# Substitutions in a nanobody against Psb28

The target is Psb28, a small protein associated with photosystem II, from the alga Cyanophora paradoxa.

Target sequence: MAKIQFIQGVDEEAIPDVKLSRSQDGANGIAKFYFDKPTVFDVYQGEITGLYLIDEEGELSTRTVYAKFINGKPQSIEASYIMNNREEWERFIRFMERYAKQNDLSFTKAKN

Starting nanobody: QVQLVESGGGLVQAGGSLRLSCAASGRTFSINIMGWYRQAPGKQRELVAAIIGGVLTNYGDFVKGRFTISRGNAKNTVYLQMNSLSVEDTAVYYCAADTGDITISSRYEDLELDYWGQGTQVTVSS

Structure prediction before any mutation:
Amino acid sequence: MAKIQFIQGVDEEAIPDVKLSRSQDGANGIAKFYFDKPTVFDVYQGEITGLYLIDEEGELSTRTVYAKFINGKPQSIEASYIMNNREEWERFIRFMERYAKQNDLSFTKAKN
Amino acid sequence: QVQLVESGGGLVQAGGSLRLSCAASGRTFSINIMGWYRQAPGKQRELVAAIIGGVLTNYGDFVKGRFTISRGNAKNTVYLQMNSLSVEDTAVYYCAADTGDITISSRYEDLELDYWGQGTQVTVSS
Repeated sequence: MAKIQFIQGVDEEAIPDVKLSRSQDGANGIAKFYFDKPTVFDVYQGEITGLYLIDEEGELSTRTVYAKFINGKPQSIEASYIMNNREEWERFIRFMERYAKQNDLSFTKAKN
Repeated sequence: QVQLVESGGGLVQAGGSLRLSCAASGRTFSINIMGWYRQAPGKQRELVAAIIGGVLTNYGDFVKGRFTISRGNAKNTVYLQMNSLSVEDTAVYYCAADTGDITISSRYEDLELDYWGQGTQVTVSS
């Protein structure tokens, strides 16, 4: 079971778009998450400072999380998860495979 | 540029197995997607299998567990192990690759990969 949270213990139900990039030598990677109208905004008015990726192997997290506002109202969240070695890349990919399978997500070529 | 060369095609009896190989050359460390497509006469080209990000595998619905994509020890080679072949698997099989970033989303979109091999014929006899 794989889940995403912005507040620990509160599952996020919005399905993100994820853009996954890897360095030319394969040593580093970054995953950029884009949540449109995430449900955390329905239950929480405070500042979002973390993204938590949780599965049977444990929890991955990042503090690189930004809310975006339109007309003073929060509309979306962007987050970045950095991978500094092959082990971290493979661990993140195992999470994404589990999450994608549960949510019937597709892997495609990123445009531009 | 990336060049792709397929091998391992041929004639095989129904129920049999074949292993296809694809060797990549050129700027191969830039490859983020690599995989196999097939096209039978009069039909549209369709995804057979892809390795995405070097780890994630994606298969066409018709594969039904019969085919397995894998990478060689060097990142420059992928294989397609085809088991339990039937006459409907007769087609030209193409290796394909792409150097772009990967998107994971709920949107469905066909992969349009930039680099293609010349193809290798697989013929399954009954």

The site comprises two target strands, D17 to R22 and S106 to K109, and a helix carrying W89, I93, M96, E97 and K101. The nanobody's CDR3 forms backbone hydrogen bonds with both strands, while CDR2 lies against the helix and target F107. Numbering is sequential along each chain and follows no antibody scheme.

All structures and binding outcomes here are predictions, with no experimental measurements behind them. Each candidate is compared with the parent sequence, the best design up to that point.

## N58->V, I104->V and S105->W

Together, N58->V in CDR2 and I104->V and S105->W in CDR3 are computed to be strongly unfavorable. In the parent sequence, N58 has no stable contact, I104 rests against target V18, M96, L105 and F107, and S105 touches target D17 and pairs with the S106 backbone. The candidate cannot be placed reliably on the target, so its contacts cannot identify a culprit. None of the substitutions is kept.

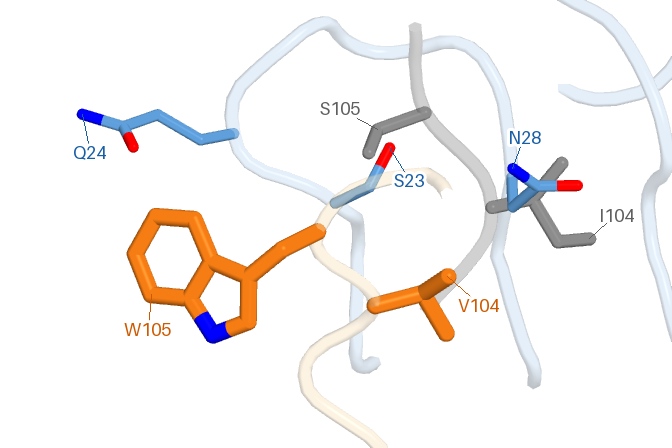
I104->V and S105->W near target S23, Q24 and N28, with the old binder overlaid on the new pose; old side chains are gray, new ones orange and target residues blue. Here and below, any dashes link polar atoms that lie close in one sampled model; the text counts only contacts that most of the models share.

## T103->V

T103->V in CDR3 is expected to help greatly. Both residues hydrogen-bond through the backbone to target T108 and touch A110, but valine also reaches target K19. Exchanging a hydroxyl for a methyl plausibly suits the nonpolar stem of that lysine.

CDR2 shifts too: binder A50 meets target F107 and the binder G54 backbone bonds to target E97, while contacts with target W89 and I93 are lost. This candidate becomes the parent sequence.

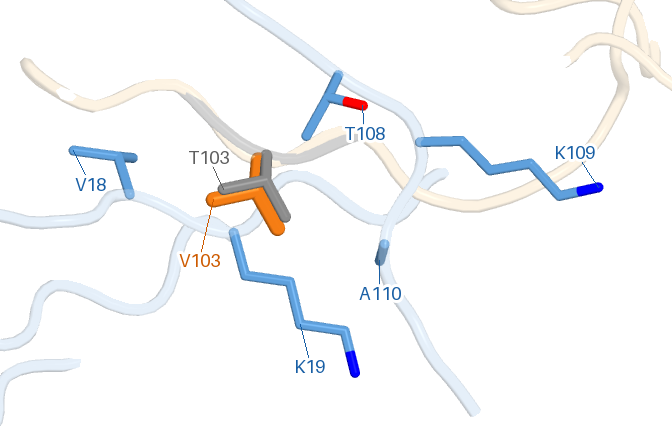
T103->V beside target K19, T108 and A110.

## S106->R

Predicted binding is essentially unchanged by S106->R in CDR3. Serine only grazes target I15 and L105, whereas arginine lies against them. The extra contact may be offset by the cost of restraining a flexible side chain. Serine stays.

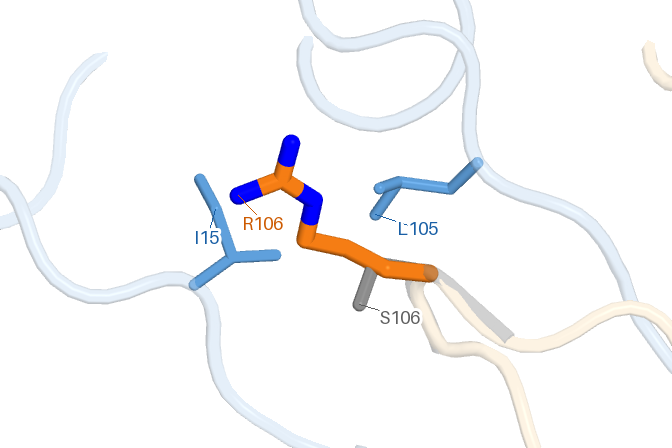
S106->R beside target I15 and L105.

## I104->W

I104->W in CDR3 is computed to be highly unfavorable. Tryptophan retains the backbone bond to target V18 and the contacts with M96 and L105, and adds packing against V18, L20 and F107. However, binder A50, G54 and L56 lose their respective contacts with target F107, E97 and A100. The bulky ring may fit only by displacing CDR2, and it is discarded.

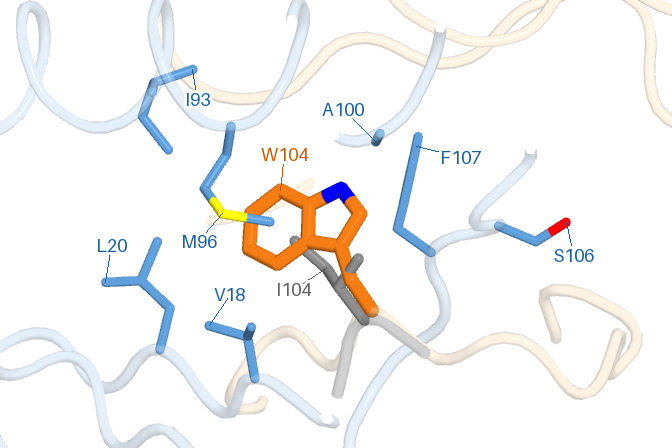
I104->W among target V18, L20, M96 and F107.

## L111->M

L111->M in CDR3 is expected to help slightly. Leucine contacts target T108, and the longer, more flexible methionine extends to F107 as well. Binder E109 and E112 gain backbone hydrogen bonds to target T108 and K109, and binder I33 meets K109, suggesting a closer fit along this strand. Methionine joins V103 in the parent sequence.

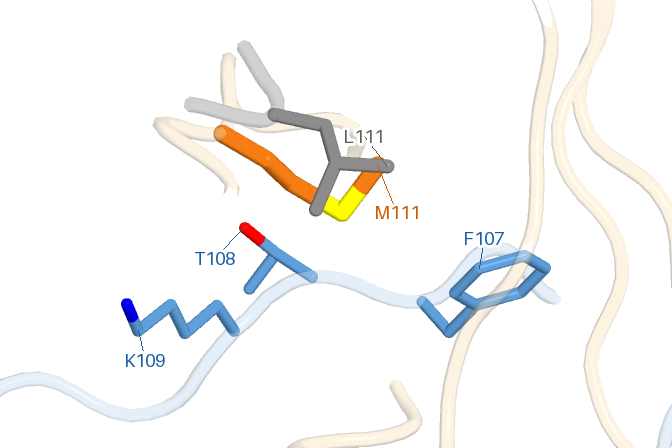
L111->M beside target F107, T108 and K109.

## I104->V

On its own, I104->V is expected to hurt. Valine preserves the backbone bond to target V18 and the contact with L105, but trades M96 for F107. The same CDR2 contacts disappear as with tryptophan. Since both a larger and a smaller residue fare worse, this hydrophobic patch appears selective for size and shape. Isoleucine remains.

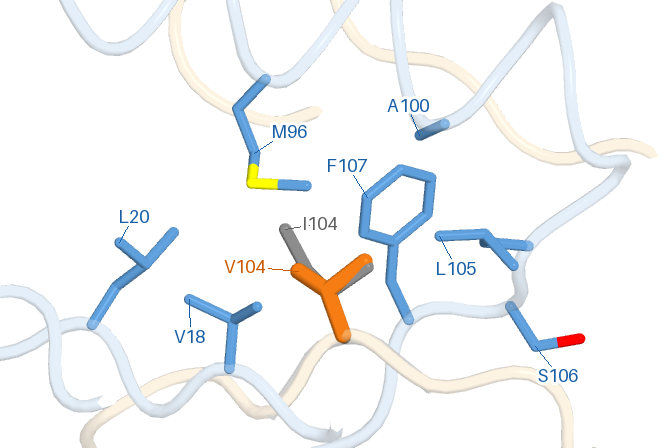
I104->V among target V18, M96, L105 and F107.

## R27->Y

R27->Y in CDR1 is computed to be neutral. Arginine merely brushes target Q24, and tyrosine finds no lasting partner, so this position probably contributes little. A salt bridge appears between binder K75 and target E90 without evident benefit. The parent sequence stands.

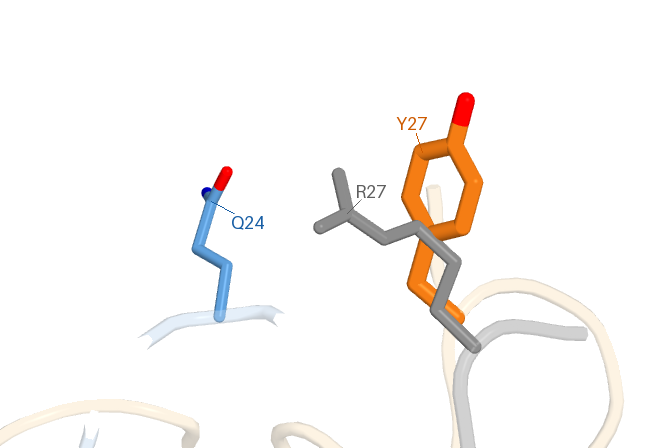
R27->Y near target Q24.

## G53->A

G53->A in CDR2 is expected to hurt badly. Glycine has only glancing contact with target I93 and E97. Alanine presses against I93 and makes a backbone bond to target W89, but binder A50 and I52 leave target F107, and binder G54 loses its bond to E97. The added methyl seems to push the loop into a poorer arrangement, and glycine is retained.

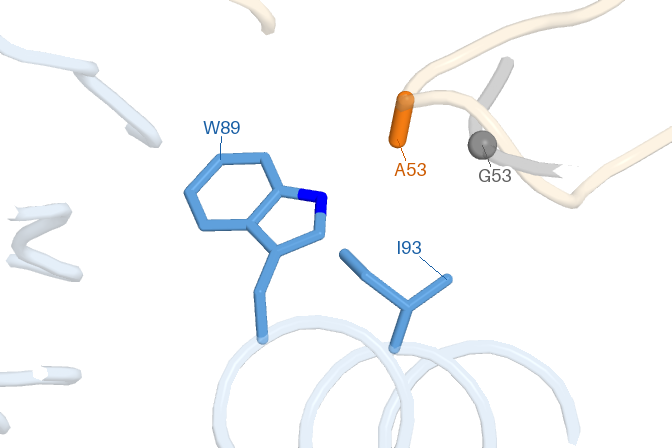
G53->A near target W89 and I93, with the old binder overlaid on the new pose.

## I52->L, I102->V and V103->T

Combining I52->L in CDR2 with I102->V and V103->T in CDR3 leaves predicted binding about the same. Binder L52 still contacts target F107, and V102 still pairs with the target L20 backbone. Threonine keeps the backbone bond to target T108 but loses the packing against K19 and A110.

Given valine's earlier advantage, something probably compensates, perhaps the new CDR1 contacts with target R22, Q24 and G26. The effects cannot be separated, and the set is not adopted.

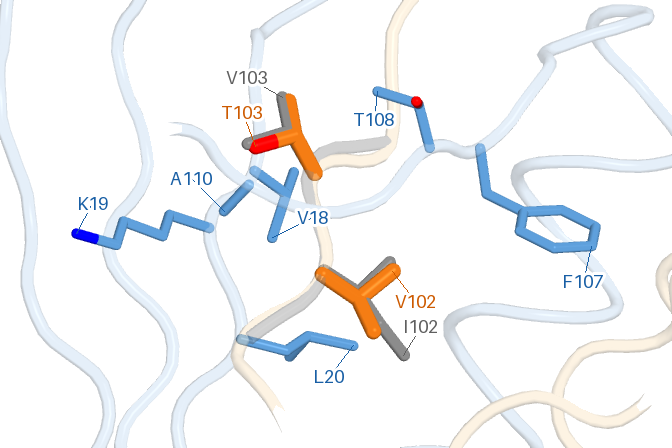
V103->T and I102->V beside target K19, L20, T108 and A110.

## M111->P

M111->P in CDR3 is computed to be unfavorable. Proline touches target T108 but no longer reaches F107. Its short ring and constrained backbone may suit this stretch poorly, despite new contacts elsewhere, such as binder Y108 with target S106. Methionine stays.

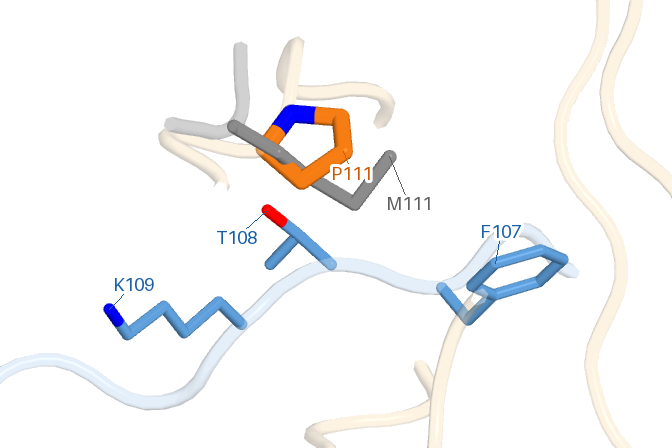
M111->P beside target F107, T108 and K109.

## S105->T

S105->T in CDR3 is expected to make little difference. Backbone pairing with target S106 persists, and a hydrogen bond to target D17 replaces simple packing. Such bonds compete with water, which may explain the lack of gain. Serine is kept.

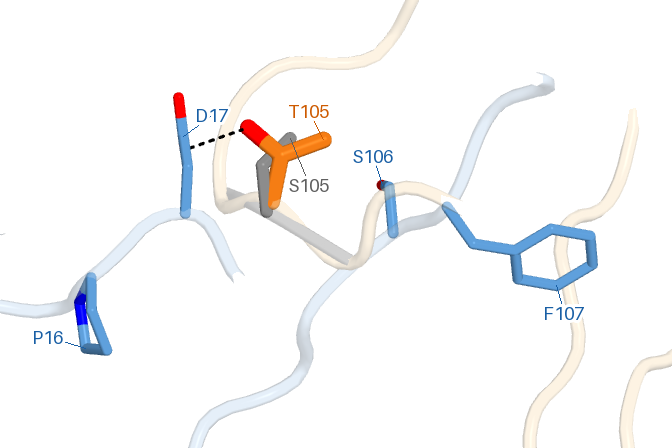
S105->T beside target D17 and S106.

## M111->N

With M111->N, the computed effect is unfavorable. Asparagine leaves target F107 and T108, instead bonding to the K109 backbone and touching K109 and K111. Binder A50, G54 and L56 also lose contacts. As with proline, a longer nonpolar side chain appears to fit better, and the parent sequence is unchanged.

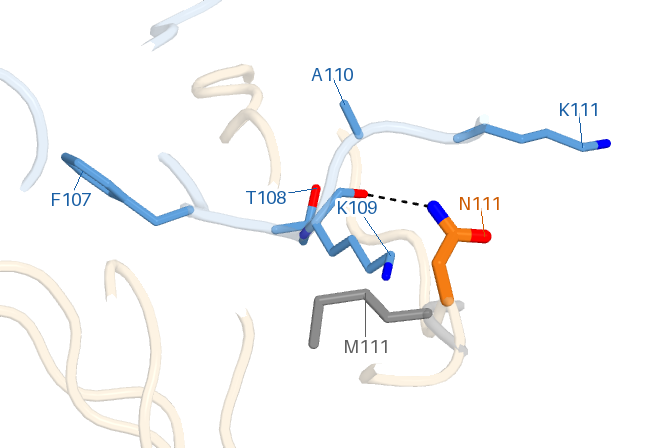
M111->N beside target F107, T108, K109 and K111.

## F29->D, D101->N and V103->A

F29->D in CDR1, with D101->N and V103->A in CDR3, is expected to hurt severely. Binder residue 29 goes from skimming target R22 to touching D25, while N101 preserves aspartate's contacts with target K19, L20, S21 and A110. Alanine falls short of target K19, and CDR2 loses contacts with F107 and E97. Reduced packing at 103 is a plausible contributor, as is removing a negative charge near K19, but neither is isolated. The candidate is dropped.

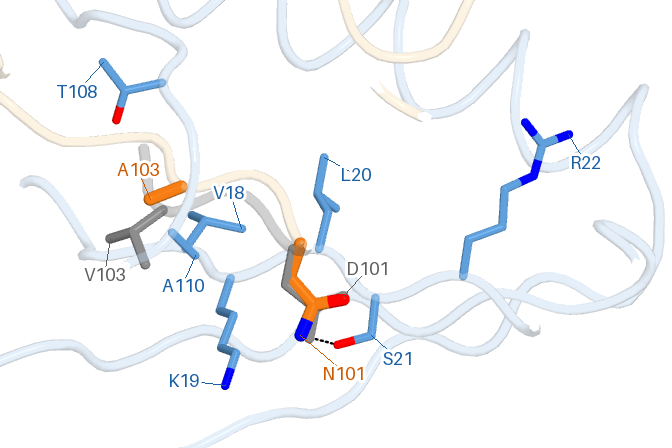
D101->N and V103->A beside target K19, S21, T108 and A110.

## N32->Q, V55->T and V103->I

The combination of N32->Q in CDR1, V55->T in CDR2 and V103->I in CDR3 is computed to be favorable. Where asparagine scarcely reaches target R22, the longer glutamine lies against R22 and W89 and bonds to the L20 backbone. Binder V55 simply touches target E97, whereas threonine hydrogen-bonds to E97 and K101, a plausible match for this charged helix surface.

Isoleucine maintains valine's contacts at 103, and binder N58 gains a hydrogen bond to target S106. No single substitution can take the credit, and all three are carried forward.

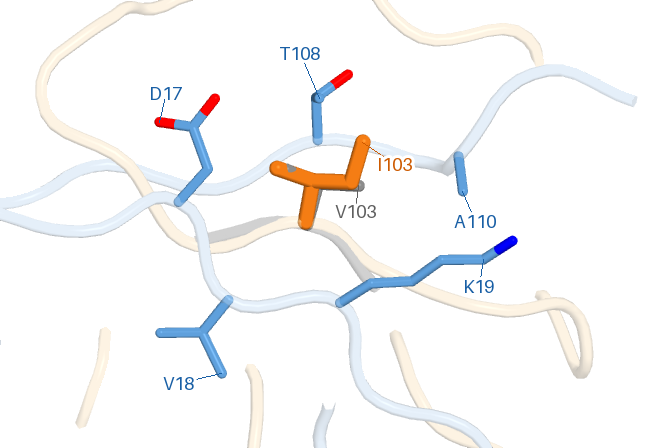
V103->I beside target K19, T108 and A110.

## The resulting design

The best design carries N32->Q, V55->T, T103->I and L111->M. It is predicted to bind far better than the starting nanobody, with a confidently modelled interface.

Final sequence: QVQLVESGGGLVQAGGSLRLSCAASGRTFSIQIMGWYRQAPGKQRELVAAIIGGTLTNYGDFVKGRFTISRGNAKNTVYLQMNSLSVEDTAVYYCAADTGDIIISSRYEDMELDYWGQGTQVTVSS

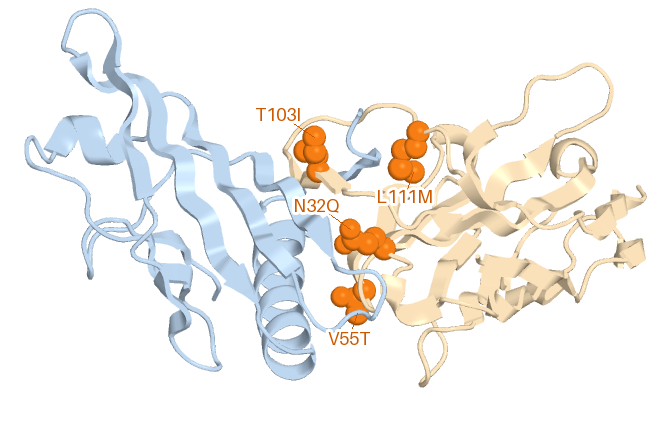
The final complex, with the target pale blue, the binder pale orange and side chains that differ from the start shown as orange spheres.

## What Psb28 wants from a binder

The predictions favor a CDR3 whose residues 101 to 105 pair with the target backbone along both strands. Complementary charges surround this core: binder D98 and D114 meet target K109, binder D101 meets target K19, and binder R107 meets target D17.

On the binder, they favor a branched nonpolar residue at 103 against target K19 and A110, isoleucine at 104 against target M96 and L105, and methionine, narrowly over leucine, at 111. CDR2 does best with glycine at 53 and its contacts to target F107 and E97 intact. Hydrogen-bonding Q32 and T55 are favored in combination with I103.

The predictions argue against tryptophan or valine at 104, alanine at 53, and proline or asparagine at 111, while the substitutions tried at 27 and 106, and threonine at 105, offer no gain. Above all, they warn against adding local contacts at the expense of CDR2's seating on target F107 and E97, a trade that recurs among the unfavorable candidates.